# Fitting a helical minibinder to a phosphotransferase IIA component

The surface this binder covers is made of helices, with methionines, leucines and other nonpolar side chains lying among glutamates, histidines and a tyrosine. It belongs to the lichenan-specific phosphotransferase enzyme IIA component from Clostridia.

Target sequence: MNAVEKSMEIIAYGGEGKSLSMMAIQKAREGSFEEAGELLRQAHEAIVKCHQCHSELLFYDAERQDLQVSMLLVHAADHLTSADMTEAMAEEMIHLYKAVREEKKHV

The binder has 89 residues and meets the target with helices 1 and 3.

Starting design: SSDDESEEVKRLIKRIVKMMVRYLDEAEEKIDNEEFDEALEILEDLEQKLEEALDDDESQREQGVIEDLMEAFQFARGYLTIKAFLKSQ

Co-folded model of the target and the binder:
């Protein structure tokens, strides 16, 4: 098990998930809700990969109890949490933009 | 399509992470052997390669991944720099 490699993978997949989540919000703001949904699905897939890498580290640590906690690992854990939050917020933002468009004001 | 770009991003992640781990392992080996100038050169070379990967016609998703990995590189470089300083005393 290479903890540096897994930490880097967590950061990369988490970042991809966050980027896709933000793109989904942008598409929803533009009214492109099908595209927003597809981007959010892909964001979830990246975040699942992120969680898989994190679970490998957790399992390794529980089994071997020799995992050294580094600032890189802490940063990777921050990315995981941030990715989860960004995905959840993106889902709520998409719902909000849908509701706003359905309540279009008469002008 | 966005599915094709997702596969390209996954390949990019695997390629860059593998390169980073290789460079960082080599730099740490140099530090362990007290070859500090060589370790610095390895870290500078890695930084340059990451900057070159960021330079060009990368998509927004690819640029974001590379930026995140450059940030991760700074954490690893900071650790190795401190390790080298402690060994040099």
């Amino acid at each position: 098990m290479n903890a540096v490699e897994k930490s880097m993978e967590i950061i990369a997949y988490g970042g991809e998930g966050k980027s896709l989540s933000m793109m989904a919000i942008q598409k929803a703001r533009e009214g492109s809700f099908e595209e927003a949904g597809e981007l959010l699905r892909q964001a979830h897939e990246a975040i699942v990969k992120c969680h898989q890498c994190h679970s490998e580290l957790l399992f390794y640590d529980a089994e071997r109890q020799d995992l050294q906690v580094s600032m890189l690992l802490v940063h990777a854990a921050d990315h995981l949490t941030s990715a989860d939050m960004t995905e959840a917020m993106a889902e709520e933002m998409i719902h909000l933009y849908k509701a706003v468009r359905e309540e279009k004001k008469h002008v | 399509s966005s599915d094709d770009e997702s596969e390209e991003v996954k390949r990019l992640i695997k390629r860059i992470v593998k390169m980073m781990v290789r460079y960082l392992d080599e730099a740490e080996e140099k530090i362990d052997n007290e070859e500090f100038d060589e370790a610095l050169e390895i870290l500078e070379d890695l930084e340059q390669k990451l900057e070159e990967a960021l330079d060009d016609d990368e998509s927004q998703r690819e640029q974001g991944v590379i930026e995140d990995l450059m940030e991760a590189f700074q954490f690893a470089r900071g650790y190795l720099t401190i390790k080298a300083f402690l060994k040099s005393q």

Every structure and every effect on binding described here comes from computation, not experiment. Each mutant is made from, and compared with, the best design so far, called the parent. Edits are always to the binder.

## A76→E

A76, on helix 3, only grazes target M8. Tighter or looser binding with glutamate here?

Tighter, by prediction, and this mutant becomes the parent. E76 rests against target L72, so the longer side chain probably helps through its reach. Contacts also shift elsewhere: binder S6 gains a hydrogen bond to target K49, while binder D3 loses its salt bridge to target R41.

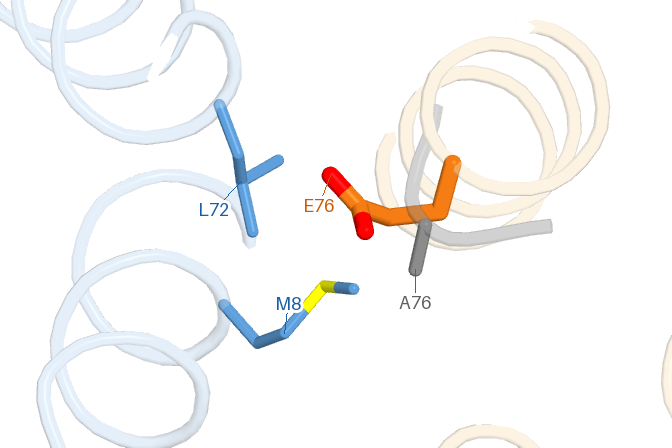
A76→E near target M8 and L72, with the old side chain gray, the new one orange and target residues blue. In every panel, a dashed line is a polar contact in that particular model; the text goes by what most predictions agree on, which may be fewer bonds.

## V9→I

V9, on helix 1, leans on target E16. Is the isoleucine mutant a poorer binder than the parent?

Yes, it is predicted to be poorer, and valine stays. I9 still meets target E16, but binder A72 loses contact with target M8. The extra methyl group may nudge the binder out of its seat.

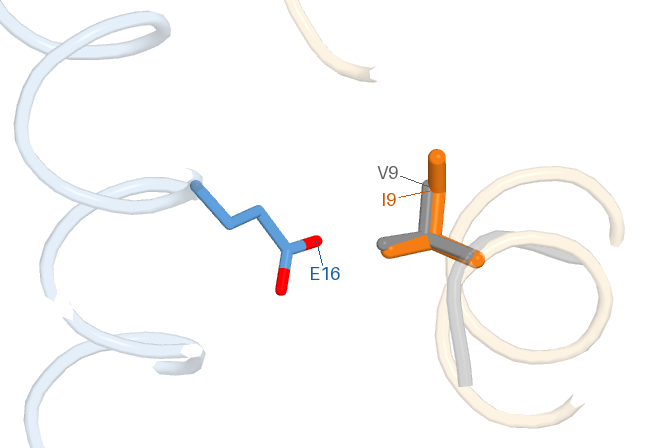
V9→I beside target E16.

## V9→I + R61→Y + V65→D

V9 touches target E16. On helix 3, R61 forms a salt bridge with that glutamate, hydrogen-bonds to target Q42 and lies against target L20, while V65 meets target A12 and E16. Would these edits be a step backward?

Yes, predicted binding worsens greatly, and the mutant has no reliable placement on the target. Removing a positive charge and adding a negative one near target E16 is a plausible cause, though the edits cannot be separated.

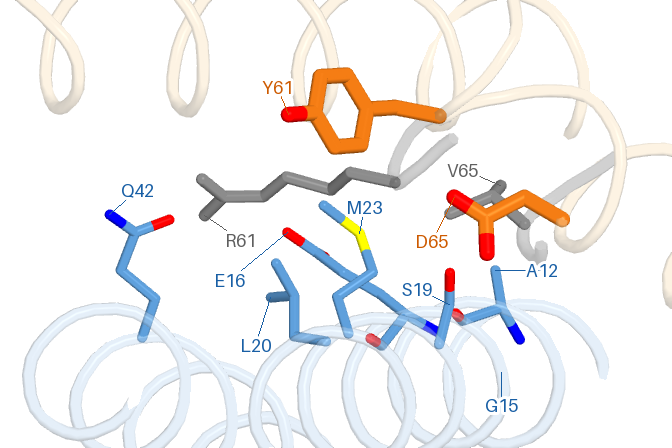
R61→Y and V65→D with target A12, E16, L20 and Q42.

## K10→F + D55→A + G64→N

K10, on helix 1, brushes target Y13. D55, on helix 2, has no lasting target contact, and G64, on helix 3, makes a backbone hydrogen bond to target S19. Which binds more strongly, mutant or parent?

The mutant appears stronger in the model, and all three edits are carried forward. F10 settles against target Y13, E45, A46 and K49, N64 hydrogen-bonds to target S19, and binder D3 regains its salt bridge. A ring covering the tyrosine and nearby side-chain carbons is an attractive explanation, but the other edits may contribute.

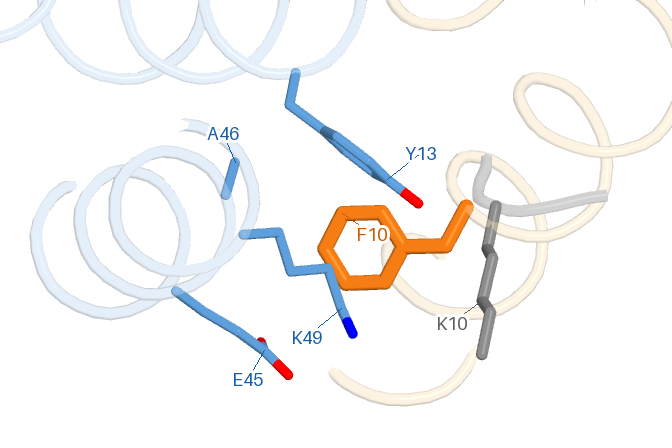
K10→F among target Y13, E45, A46 and K49.

## F75→I

F75, on helix 3, lies against target M71, L72 and H75. What is the consequence of trading its ring for isoleucine?

Essentially unaltered predicted binding, so the parent stays. I75 reaches the same residues, although binder L24 loses touch with target M8. This patch seems to accept nonpolar bulk with or without a ring.

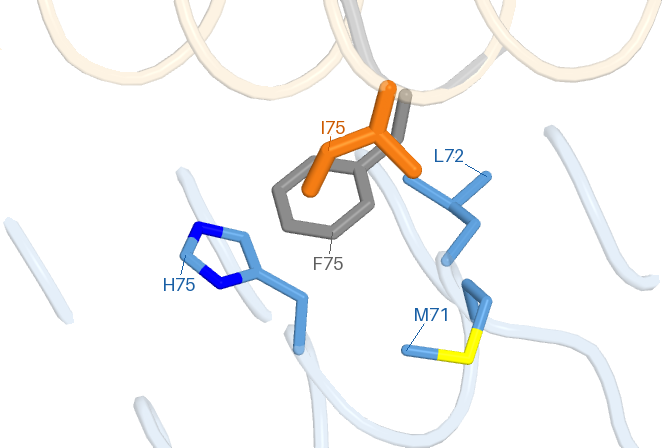
F75→I with target M71, L72 and H75.

## I13→K + V65→D + D68→N

I13, on helix 1, sits against target A12 and Y13. On helix 3, V65 now only skims target A12 and E16, as D68 does target I11, G15 and H79. Tighter or looser after these edits?

Far looser, by prediction, with no dependable bound structure. Lysine and aspartate would bring charges close to nonpolar target A12, where shedding their water is probably costly.

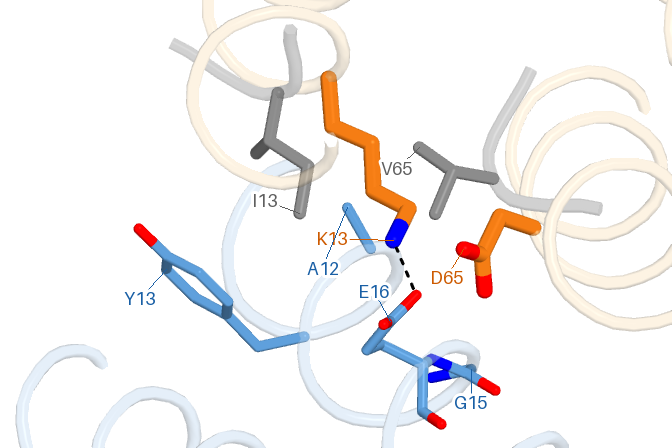
I13→K and V65→D near target A12, Y13, G15 and E16.

## F10→I + R61→W + E76→G

F10 covers the patch around target Y13, R61 engages target E16, L20 and Q42, and E76 touches target V4 and L72. Is this mutant a poorer binder than the parent?

Yes, much poorer in the model, which cannot place it with confidence. Losing the ring at 10, losing the charge at 61 and putting flexible glycine in a helix could each do harm.

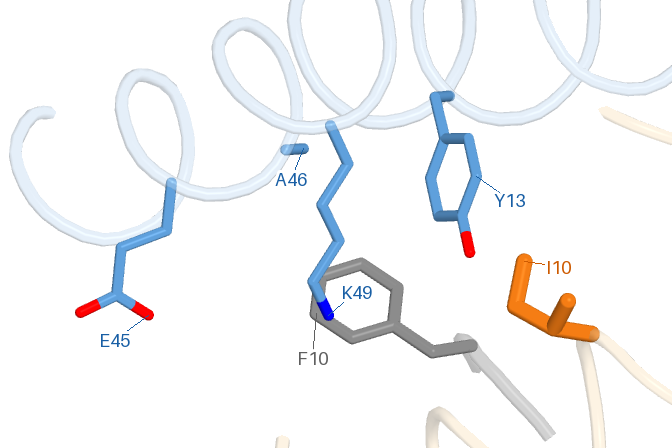
F10→I with target Y13, E45, A46 and K49.

## F10→H + I13→V + K14→R

Along helix 1, F10 and I13 share target Y13, while K14 pairs with target E9 and sits near the like charge of target K6. Would these fairly conservative edits be a step backward?

Yes, computed binding worsens. H10 keeps target Y13 and K49 but gives up E45 and A46, whereas V13 retains the isoleucine's partners. R14 loses the salt bridge and lies near positive target K49. Thinner packing and poorer charge pairing may share the blame.

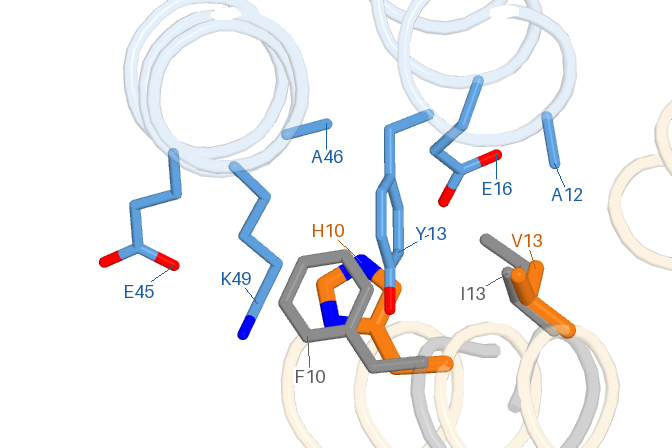
F10→H and I13→V with target A12, Y13, E45, A46 and K49.

## S2→E + R61→F + F75→I

S2, at the start of helix 1, hydrogen-bonds to target E38. R61 holds target E16 and Q42, and F75 covers the patch around target L72. Which ranks higher, mutant or parent?

The parent is predicted to bind far more strongly. E2 puts a negative charge beside target E38. F61 lies on target S19, L20 and M23 but cannot replace the arginine's polar bonds. Since F75→I alone changes little, the other two edits are the likelier causes.

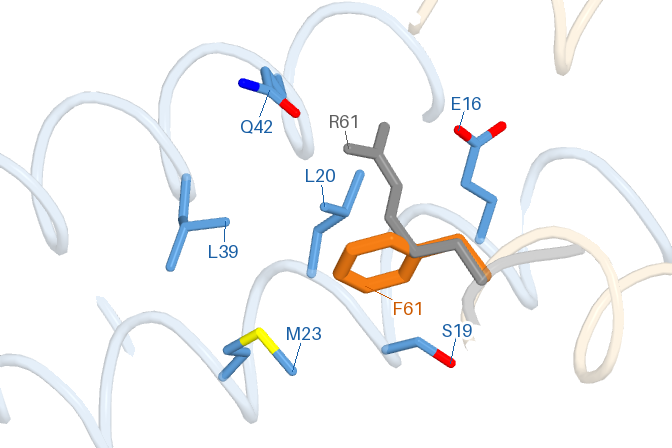
R61→F with target E16, S19, L20, M23 and Q42.

## F10→K + D68→N + F75→I

F10 rests on target Y13, E45, A46 and K49, D68 lightly touches target H79, and F75 meets target M71, L72 and H75. What do these edits mean for binding?

Reduced binding, as modelled. K10 forms a salt bridge with target E45, N68 hydrogen-bonds to target H79, and I75 keeps its patch. The new polar bonds apparently do not repay the loss of the broad packing at 10.

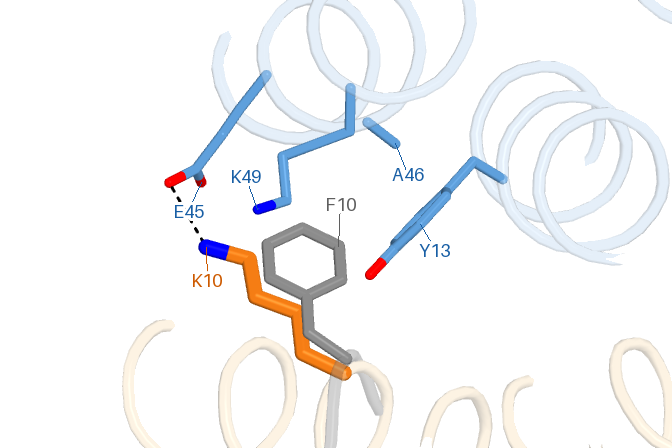
F10→K beside target Y13, E45, A46 and K49.

## S6→I

S6, on helix 1, hydrogen-bonds to target Q42 in this parent. Tighter or looser with isoleucine?

Neither, really: predicted binding is about the same, and serine stays. I6 nestles against target E16 and Q42, so added packing seems to offset the missing hydrogen bond.

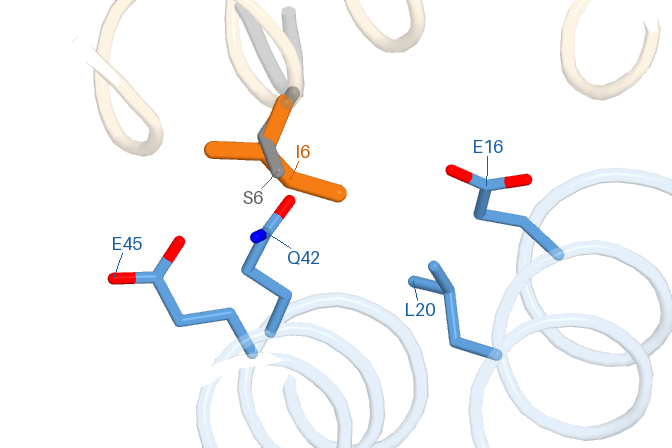
S6→I with target E16, L20, Q42 and E45.

## K14→E + E71→Q + E76→M

K14 pairs with target E9. On helix 3, E71 hydrogen-bonds to target H75, and E76 touches target V4 and L72. Does this mutant bind more poorly than the parent?

Yes, according to the prediction. E14 loses the salt bridge and merely brushes target Y13, Q71 makes only glancing contact with target H75, and M76 keeps target L72 without V4. The lost polar bonds offer a likely reason, though no edit is isolated.

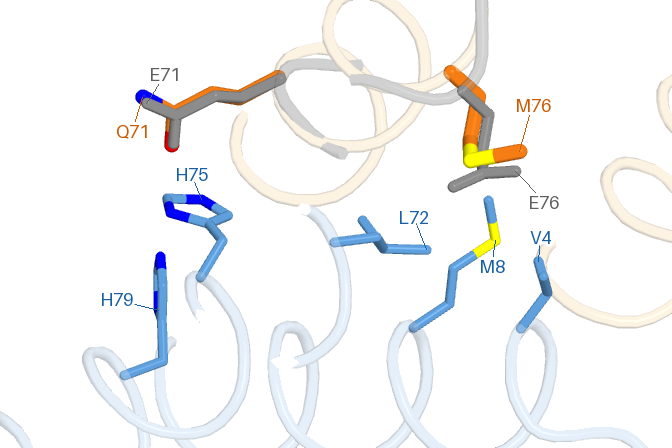
E76→M and E71→Q with target V4, M8, L72, H75 and H79.

## D3→T + V9→L + A72→I

D3, on helix 1, pairs with target R41 despite nearby target glutamates. V9 touches target E16, and A72, on helix 3, fits against target M8 and I11. Would this combination set the binder back?

Yes, predicted binding worsens sharply. T3 loses the salt bridge. L9 and I72 keep their partners, yet binder L24 and L69 both lose target M8, and L69 also leaves target A12. The larger side chains may prop the helices away from the surface.

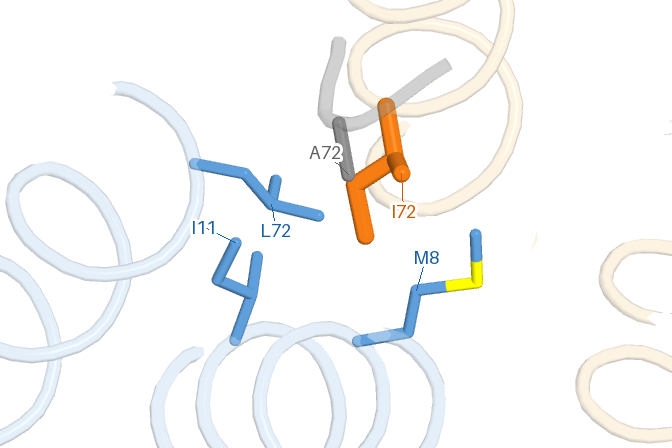
A72→I with target M8, I11 and L72.

## E7→A + F75→I + L86→E

Neither E7, on helix 1, nor L86, on helix 3, touches the target consistently, while F75 lies on target M71, L72 and H75. Which binds more strongly, mutant or parent?

The mutant is predicted to be stronger and becomes the parent, with all three edits. I75 covers the same patch, and A7 and E86 make no lasting target contact, so the contacts do not explain the gain. As F75→I alone is about neutral, the other edits may act indirectly, perhaps through helix stability or charge distribution.

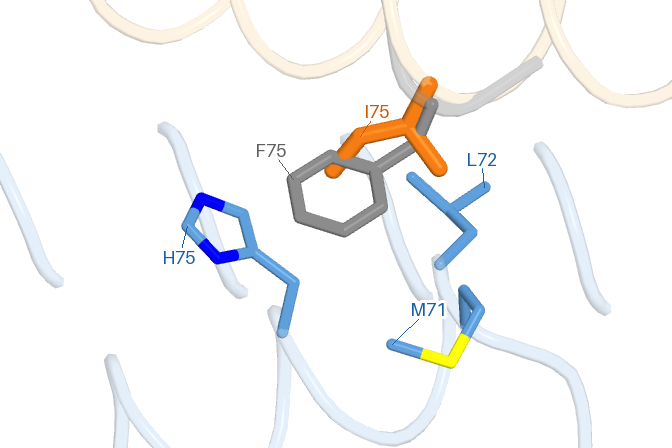
F75→I beside target M71, L72 and H75.

## I13→L

I13 lies against target A12 and Y13. What follows from swapping it for its isomer, leucine?

Reduced predicted binding, so isoleucine stays. L13 keeps both partners and adds target E9, but binder V9 comes away from target E16. Side-chain shape seems to matter here as well as nonpolar character.

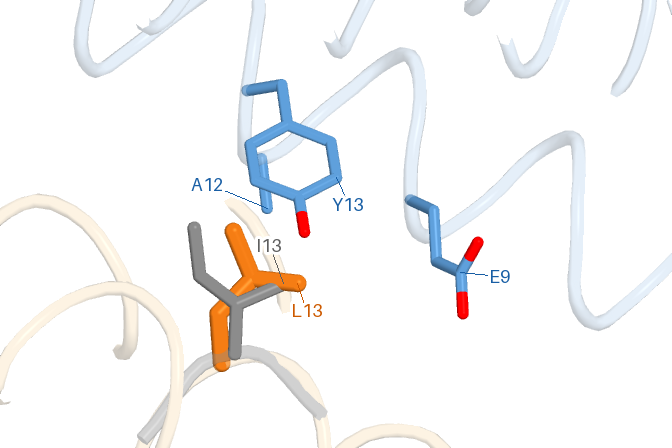
I13→L with target E9, A12 and Y13.

## F10→V + I13→P + E71→T

F10 and I13 both press on target Y13, and E71 hydrogen-bonds to target H75. Tighter or looser with these replacements?

Much looser, as computed, and no trustworthy bound arrangement emerges. Proline probably distorts helix 1, while valine and threonine may be too short to reach the old partners.

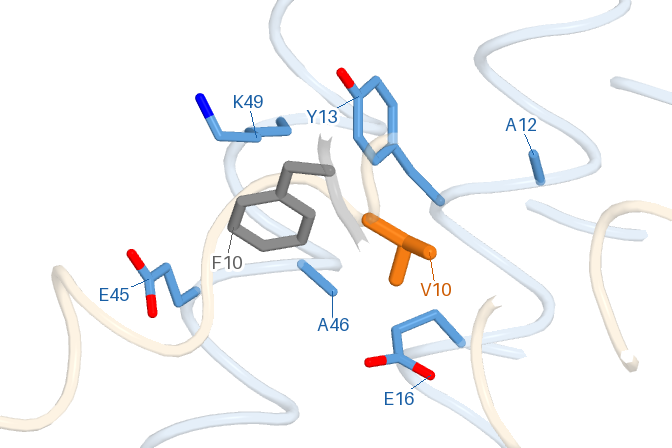
F10→V, with the mutant laid onto the parent's pose, near target Y13, E45, A46 and K49.

## S2→T + V17→H + E71→T

S2 and E71 hydrogen-bond to target E38 and H75, respectively. V17, on helix 1, tucks among target E5, M8 and E9. Is this mutant a poorer binder?

Yes, far poorer by prediction, and its position on the target is uncertain. Histidine may be too large and polar for the valine's place, though E71→T could also contribute.

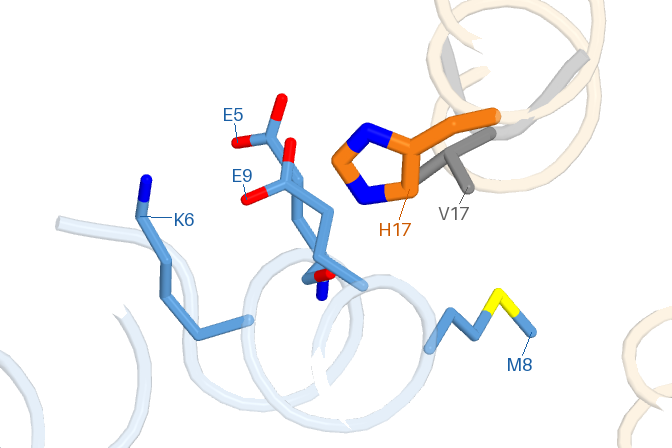
V17→H, with the mutant laid onto the parent's pose, near target E5, K6, M8 and E9.

## What this target wants from a binder

The best design carries E7→A + K10→F + D55→A + G64→N + F75→I + A76→E + L86→E. It is predicted to bind far better than the starting design, with a confidently modelled interface.

Final design: SSDDESAEVFRLIKRIVKMMVRYLDEAEEKIDNEEFDEALEILEDLEQKLEEALADDESQREQNVIEDLMEAFQIERGYLTIKAFEKSQ

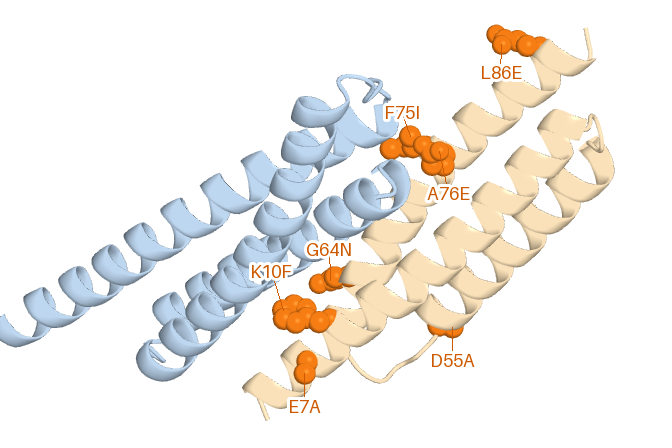
The whole final complex, with the target pale blue, the binder pale orange and side chains that differ from the start as orange spheres.

The predictions favor a closely fitted nonpolar center, with binder I13, V17, M20, L69 and A72 covering the stretch around target M8, A12 and Y13. Beside it, they favor valine at 9 and phenylalanine at 10. Either phenylalanine or isoleucine suits position 75, and glutamate does better than alanine at 76, where it reaches target L72.

Around that center, the favored designs match charges: binder R61 with target E16, binder K14 with target E9, and binder D3 with target R41. Binder S2, N64 and E71 add hydrogen bonds to target E38, S19 and H75, respectively, while position 6 accepts serine or isoleucine.

The predictions disfavor isoleucine at 9 and leucine at 13, each tested alone. With less certainty, because the edits come in groups, they argue against aromatic replacements for R61, aspartate at 65, charge or proline at 13, extra bulk at 17 or 72, and giving up the phenylalanine at 10.